Nanobody designs against RNA polymerase subunit omega

The target is DNA-directed RNA polymerase subunit omega from Lentisphaerota: MNAKFLEKARKVIPDPRKLVIIASRRAKHLTRGARPMVRTTDDNPLNVALLEIGEGLITFEEPKETKESKESKK

The starting nanobody, numbered sequentially along its chain: QVKLEESGGGLVQAGGSLRLSCAASERTDSIKAMAWFRQAPGAEREFVAVILWSSGSTYYADSVKGRFTISRDNAKVTVYLQMNNLKREDTAVYFCAVELSSVVVRGPDTYDYWGQGTQVTVSS

Here is the predicted structure of the unmutated complex.
């Protein structure tokens, strides 16, 4: 884990639980073939995700209201 | 499942303005964000702007800040891109995209649904 990337990412997403969730989801994107949005020599998808978060390239949309929007018909 | 239809593209002189629209043709379940991307010939698809659906927060690529404005109409499930002071480098096919996940990325590889695109051509 890259400590500099983590520190910068914490400034963007101070809540450690949210940071772990967001970073993990983005790392899965990268592992499945999504292209990184940053240039780095670090090949670890989690470190790349942390750098992306620190650069402000990933936004988290929290549901403020979880009303009865269940699912649409498939 | 969600169909997106872009409109408003066309030919415009440098310095001019265009307004793009993108309407979702079906239910809006789980839409978290709608975004605009663009792709010039021979280039990769690049991020232009995104609006978070619940909060209304907006984010822009540096190359369009101050010139482009993204907005929305919740009732119609429609997103707009007002493009002012257009330059030749803005020439591209503009695509509308929908994100269903709470993690909204400014890269194209994770968006769930895409429109067919609308051509914008800026002449000098």
């Amino acid at each position: 884990m890259n400590a500099k990337f983590l520190e910068k990412a914490r400034k963007v997403i101070p809540d450690p639980r949210k940071l772990v969730i967001i970073a993990s989801r983005r790392a899965k994107h990268l592992t499945r073939g999504a292209r990184p949005m940053v240039r780095t020599t670090d090949d670890n998808p989690l470190n790349v995700a942390l750098l992306e978060i620190g650069e402000g390239l990933i936004t988290f949309e929290e549901p403020k209201e979880t009303k009865e929007s269940k699912e649409s018909k498939k | 499942q969600v169909k997106l239809e872009e409109s408003g593209g066309g030919l415009v002189q440098a310095g001019g303005s265009l307004r793009l629209s993108c309407a979702a043709s079906e239910r809006t379940d789980s839409i978290k964000a709608m975004a605009w991307f663009r792709q010039a010939p021979g280039a990769e698809r690049e991020f232009v702007a995104v609006i978070l659906w619940s909060s209304g927060s907006t984010y822009y690529a540096d190359s369009v800040k101050g010139r482009f404005t993204i907005s929305r109409d919740n009732a119609k499930v429609t997103v707009y891109l007002q493009m002012n002071n257009l330059k030749r480098e803005d020439t591209a096919v503009y695509f509308c995209a929908v994100e269903l996940s709470s993690v909204v990325v400014r890269g194209p590889d994770t968006y769930d649904y895409w429109g067919q695109g609308t051509q914008v051509t800026v002449s000098s």

All structures and binding outcomes here are computed, and none has been tested by experiment.

Mutant 1. L52K puts a charged side chain in CDR2. The starting design, which is the first template, has no reliably modelled position on the target, so Leu52 has no known partner. The mutant is a poorer predicted binder. It is also unplaced, leaving no contacts to explain the drop.

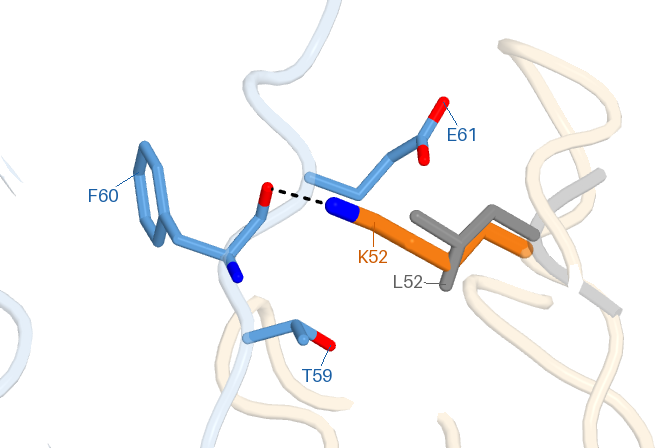
L52K near target Thr59, Phe60 and Glu61, with the old side chain gray, the new one orange and target residues blue. Dashes in these pictures mark polar contacts in a single prediction; some don't hold up in repeat predictions, and the text doesn't count them.

Mutant 2. R106F exchanges a CDR3 arginine, whose contacts are unknown, for an aromatic ring. Predicted binding is essentially unchanged. The nanobody still finds no definite position, and Arg106 stays.

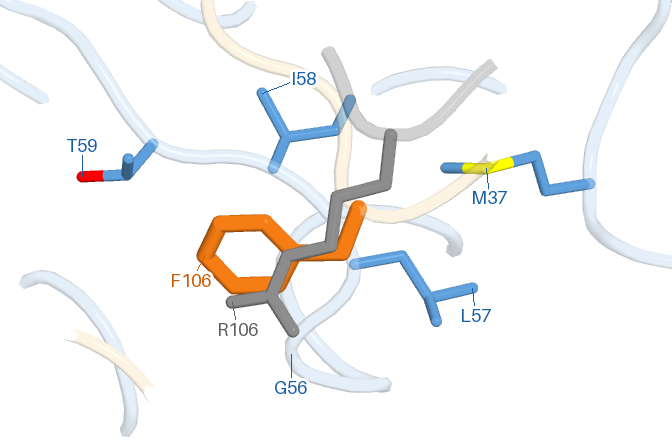
R106F with target Met37 and Gly56 to Thr59.

Mutant 3. G107N adds a side chain at the next CDR3 position, again with no established contact. This gives a poorer predicted binder, also unplaced. Glycine may permit a loop shape that asparagine disfavors.

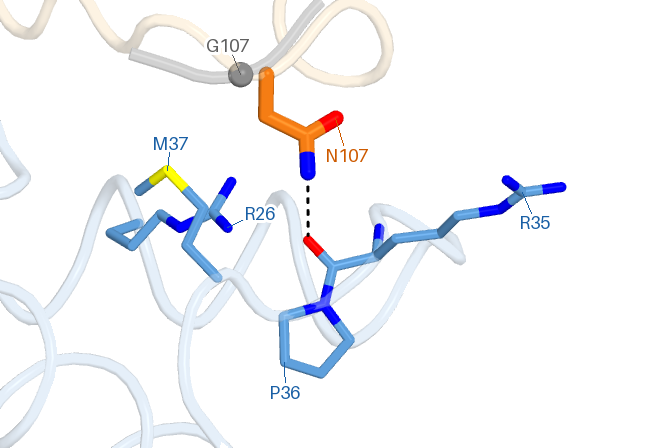
G107N with target Arg26, Arg35, Pro36 and Met37.

Mutant 4. R27Q in CDR1 comes with P108K and T110D in CDR3, at positions with no defined partners. Together they make a poorer predicted binder. The complex remains uncertain, and no single replacement can be blamed.

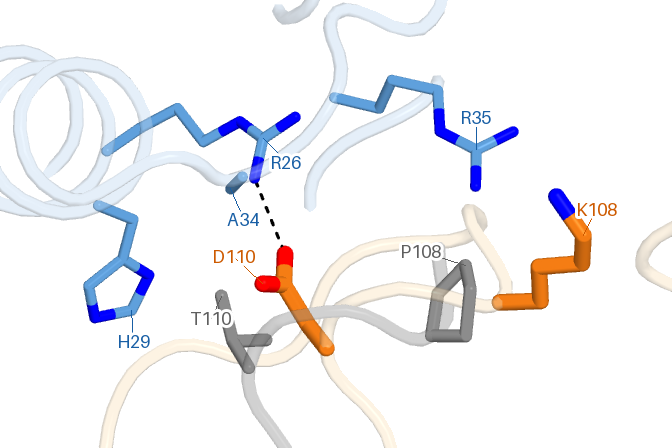
T110D and P108K with target Arg26, His29, Ala34 and Arg35.

Mutant 5. V104P places proline in a run of CDR3 valines whose contacts are undetermined. The result is a poorer predicted binder with no settled position. Proline restricts the backbone and removes its hydrogen-bond donor, either of which could matter.

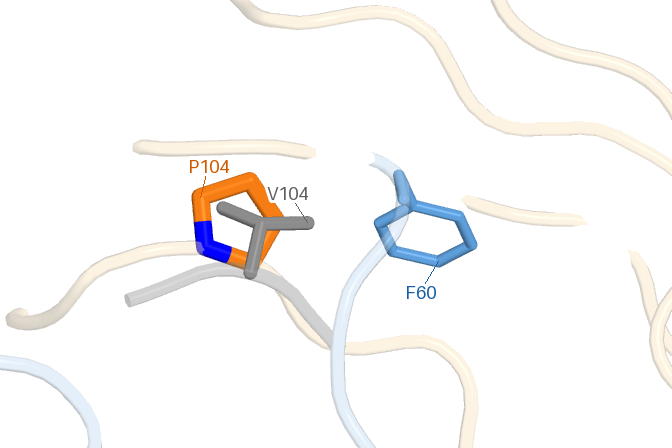
V104P near target Phe60, with the old binder overlaid on the new pose.

Mutant 6. D109Y trades an acidic CDR3 residue with no assigned partner for an aromatic one. It is a poorer predicted binder, and no contacts are available to say why. The starting design remains the template.

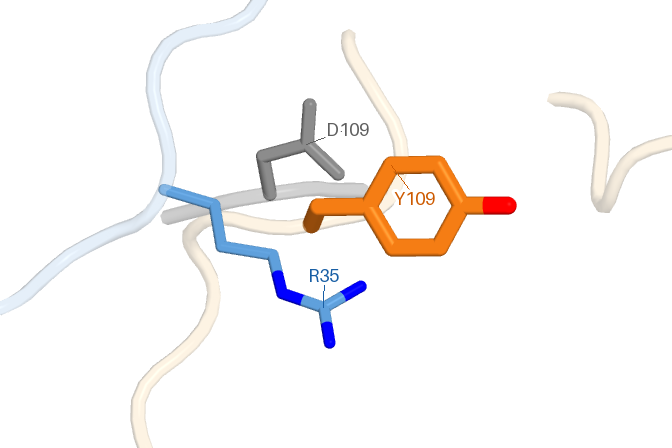
D109Y near target Arg35, with the old binder overlaid on the new pose.

Mutant 7. Y59P replaces a CDR2 tyrosine that has no known contact. The mutant is a better predicted binder and becomes the template. The nanobody now takes a defined position, in which Pro59 only grazes target Thr59. So faint a contact does not explain the gain, which may come indirectly from the shape of CDR2.

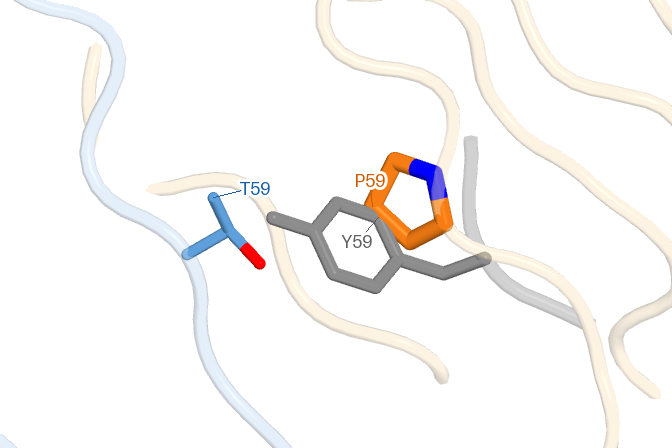
Y59P beside target Thr59.

Mutant 8. S55R lengthens a CDR2 residue that hydrogen-bonds to target Glu61 through both backbone and side chain. This yields a better predicted binder, and Arg55 is carried forward. It keeps the backbone bond, hydrogen-bonds to the backbone of target Phe60 and lies against target Glu62. The binder's Arg106 also gains a bond to the backbone of target Gly56. A long, positive side chain probably suits this acidic stretch, although no salt bridge appears.

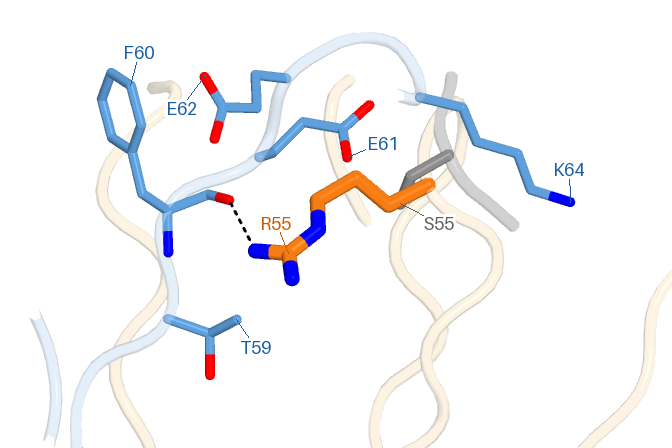
S55R with target Thr59 to Glu62 and Lys64.

Mutant 9. R55Q, G107A and P108A alter CDR2 and CDR3 together. In the template, Arg55 engages target Phe60, Glu61 and Glu62, while Gly107 and Pro108 brush target Met37 and Arg35, respectively. The combination is a far poorer predicted binder and loses its defined position. Removing the charge or reshaping the glycine-proline segment could each be responsible.

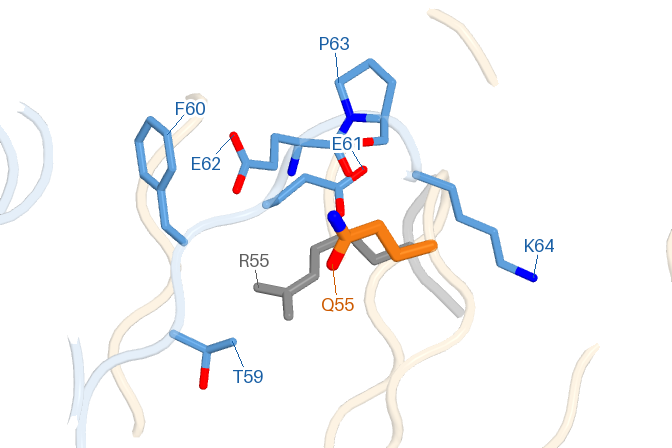
R55Q with target Thr59 to Lys64, the mutant overlaid on the template's pose.

Mutant 10. T110A trims a CDR3 threonine that rests against His29 on the target's helix. A much poorer predicted binder results, with no dependable placement. Alanine may be too short to reach the histidine, or the threonine may help hold the loop in shape.

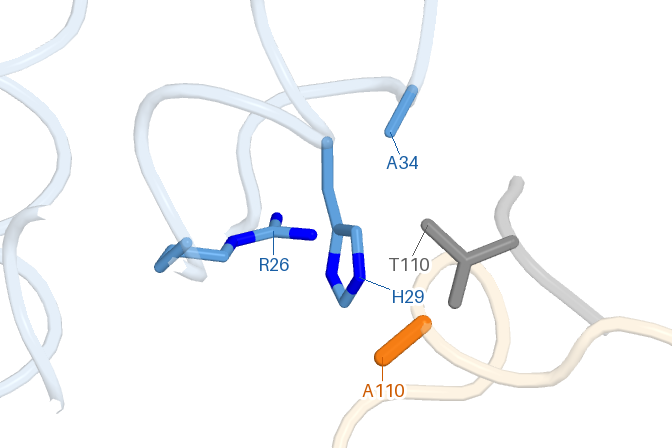
T110A with target Arg26, His29 and Ala34.

Mutant 11. R55F puts a ring in place of the arginine that hydrogen-bonds to target Phe60 and Glu61 and touches Glu62. It is a far poorer predicted binder, and the complex becomes uncertain. Both serine and arginine make side-chain hydrogen bonds here, so phenylalanine's inability to do so is a likely cause.

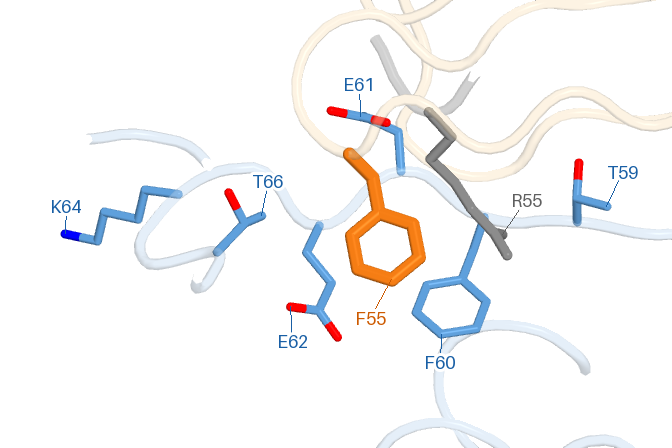
R55F with target Thr59 to Glu62, Lys64 and Thr66.

Mutant 12. K32Y changes a CDR1 lysine that lies against target Glu61. The mutant comes out a far poorer predicted binder, without a stable placement. A flexible, positive side chain probably fits beside the glutamate better than a bulky neutral ring.

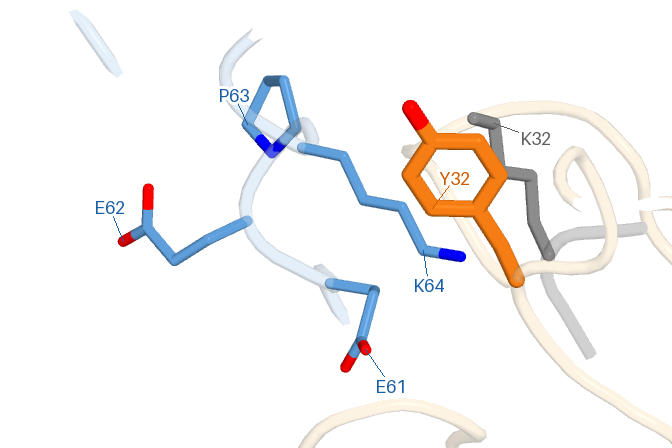
K32Y with target Glu61 to Lys64.

Mutant 13. S54Q extends a CDR2 serine whose backbone and hydroxyl both hydrogen-bond to target Glu61. This is a poorer predicted binder. Gln54 keeps the backbone bond and leans on target Glu61 and Pro63, but the side-chain bond is gone. The added packing apparently does not repay the loss of a short, well-placed hydroxyl.

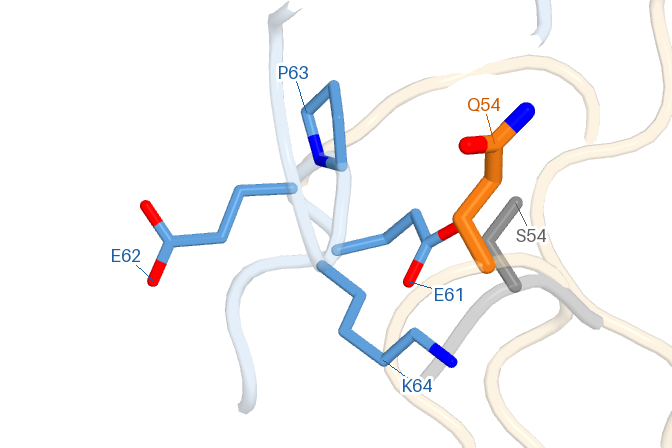
S54Q with target Glu61 to Lys64.

Mutant 14. D109R reverses a charge in CDR3. Asp109 forms a salt bridge with target Arg35, hydrogen-bonds to that residue's backbone and touches target Ala34. The reversal makes a far poorer predicted binder that can no longer be placed. Repulsion between arginines is plausible, and the earlier drop with neutral tyrosine suggests that the aspartate itself is valuable.

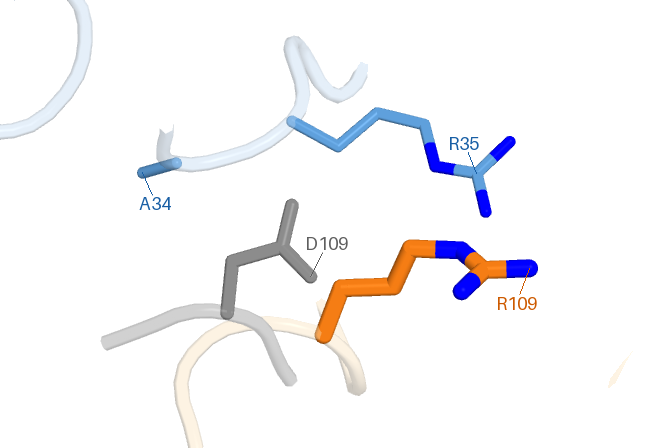
D109R with target Ala34 and Arg35.

Mutant 15. R106F returns, now on the template carrying Pro59 and Arg55. Arg106 hydrogen-bonds to the backbone of target Gly56, and both packs against and pairs backbones with target Leu57. This time the mutant is a better predicted binder, and it becomes the template. Phe106 keeps the pairing and covers target Gly56, Leu57 and Thr59, while the binder's Arg55 and Val104 gain a hydrogen bond and packing, respectively, with that threonine. The ring probably covers this uncharged surface better, a benefit that may need an already positioned loop, since mutant 2 shows none.

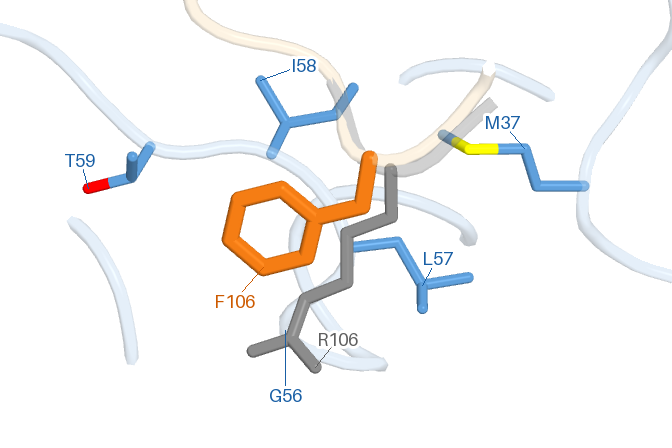
R106F with target Met37 and Gly56 to Thr59.

Mutant 16. V104I adds a carbon to a CDR3 residue that pairs backbones with target Thr59 and packs against it. Predicted binding stays about level, and the template keeps valine. Ile104 preserves those contacts and reaches target Glu61, but the binder's Val105 loses touch with target Ile58. The gain and loss may cancel.

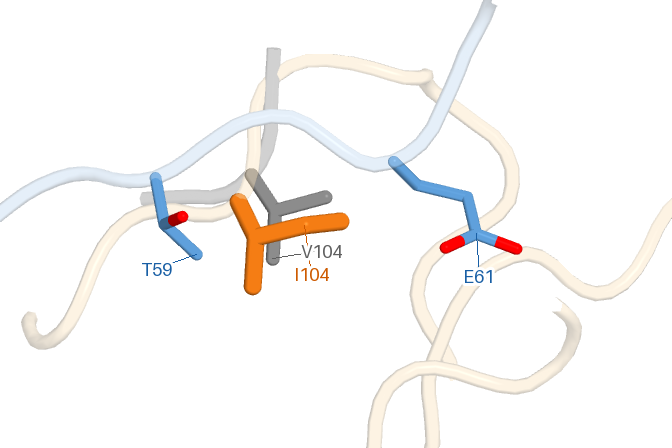
V104I with target Thr59 and Glu61.

Mutant 17. G107N is repeated on the current template, where Gly107 makes only glancing contact with target Met37. It is a much poorer predicted binder and has no clear position. Every mutant lacking this glycine has declined, which suggests a need for its small size or backbone freedom.

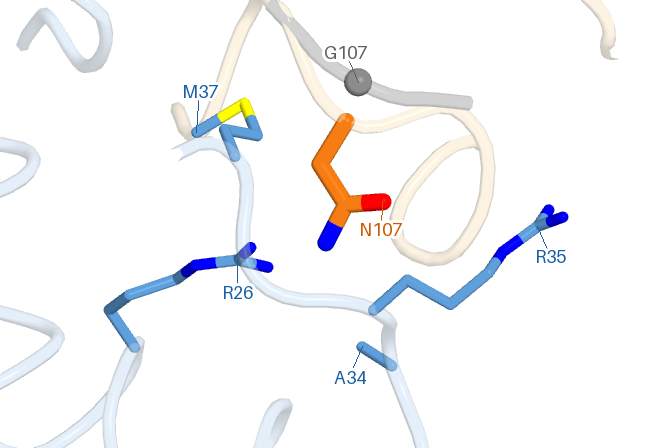
G107N with target Arg26, Ala34, Arg35 and Met37, the mutant overlaid on the template's pose.

Mutant 18. P59Y restores the CDR2 tyrosine, alongside V104I and Y111W in CDR3. Neither Pro59 nor Tyr111 has a persistent target contact, while Val104 pairs with and packs against target Thr59. The set makes a better predicted binder and is carried forward. Tyr59 hydrogen-bonds to and rests on target Thr59, Ile104 adds contact with target Glu61, and Trp111 has no lasting partner. The binder's Arg55 gives up its bonds to target Thr59, Phe60 and Glu61 and bonds to the backbone of Pro63. The tyrosine is a plausible contributor, as V104I alone is neutral, but the gain cannot be assigned to one replacement.

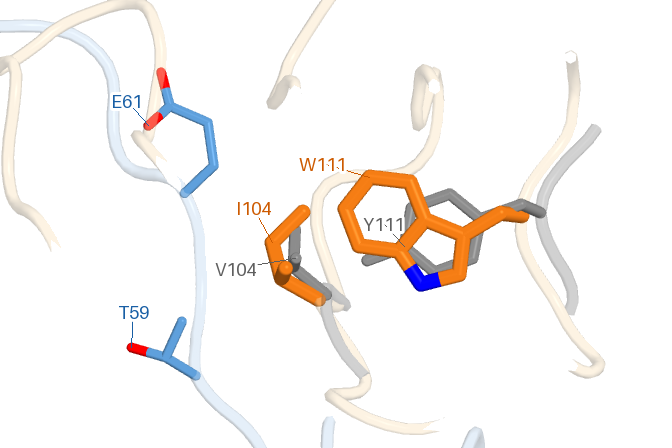
V104I and Y111W with target Thr59 and Glu61.

Mutant 19. V105T swaps a methyl for a hydroxyl in a CDR3 valine that sits against target Arg26, Met37 and Ile58. Despite the similar shape, it is a far poorer predicted binder. Thr105 still touches target Arg26 and Met37 but loses Ile58. The binder's Ser102 gains a hydrogen bond to target Arg25, and its Arg55 loses the bond to target Pro63. The likely cost is a polar group in a largely hydrophobic site.

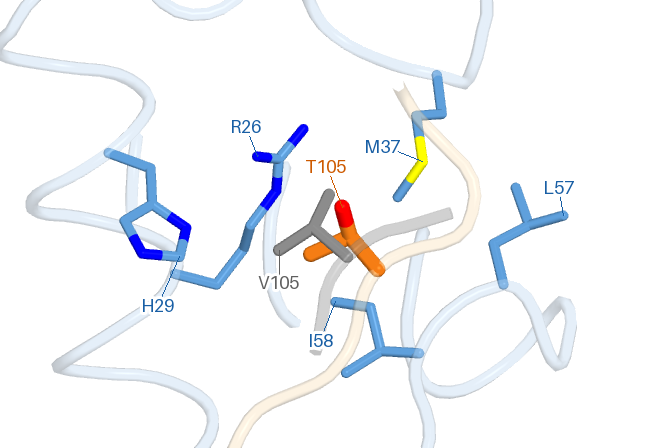
V105T with target Arg26, His29, Met37, Leu57 and Ile58.

The best design is mutant 18, a far better predicted binder than the start, with a confidently modelled interface. It differs from the start by S55R, V104I, R106F and Y111W: QVKLEESGGGLVQAGGSLRLSCAASERTDSIKAMAWFRQAPGAEREFVAVILWSRGSTYYADSVKGRFTISRDNAKVTVYLQMNNLKREDTAVYFCAVELSSVIVFGPDTWDYWGQGTQVTVSS

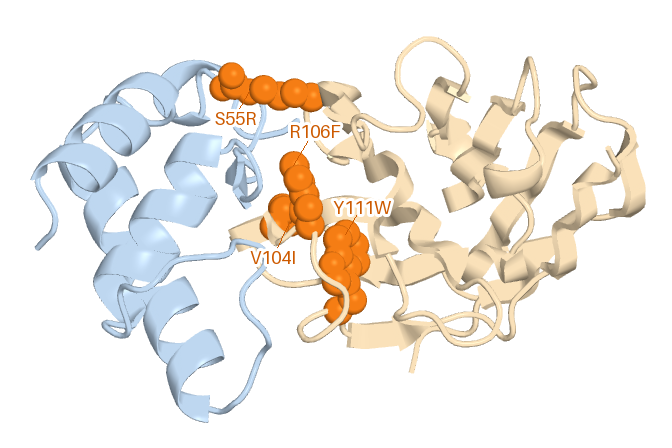
The final complex, with the target pale blue, the binder pale orange and side chains that differ from the start as orange spheres.

The predictions favor a CDR3 that runs along the target's strand, with binder residues 102, 104 and 106 pairing backbones with target Glu61, Thr59 and Leu57. Its side chains should be mostly hydrophobic: Val103 against target Ile22, Arg25 and Phe60, valine or isoleucine at 104, Val105 against target Arg26, Met37 and Ile58, and phenylalanine at 106. Further along, they favor Gly107, an acidic Asp109 for target Arg35, and Thr110 against target His29. The binder's framework Glu44 also forms a salt bridge with target Arg35, and its Ser101 hydrogen-bonds to target Arg25, though neither is varied here.

Around the target's Glu61 to Pro63 loop, the preference is for polar and positive binder residues: Lys32, a small Ser54 and Arg55. The binder's Leu52 and Tyr59 add packing on target Thr59, although proline at 59 does better in the starting context. The predictions argue against rings at binder positions 32 and 55, lysine at 52, glutamine at 54, proline at 104, a hydroxyl at 105, replacing Gly107, losing the negative charge at 109 and shortening Thr110.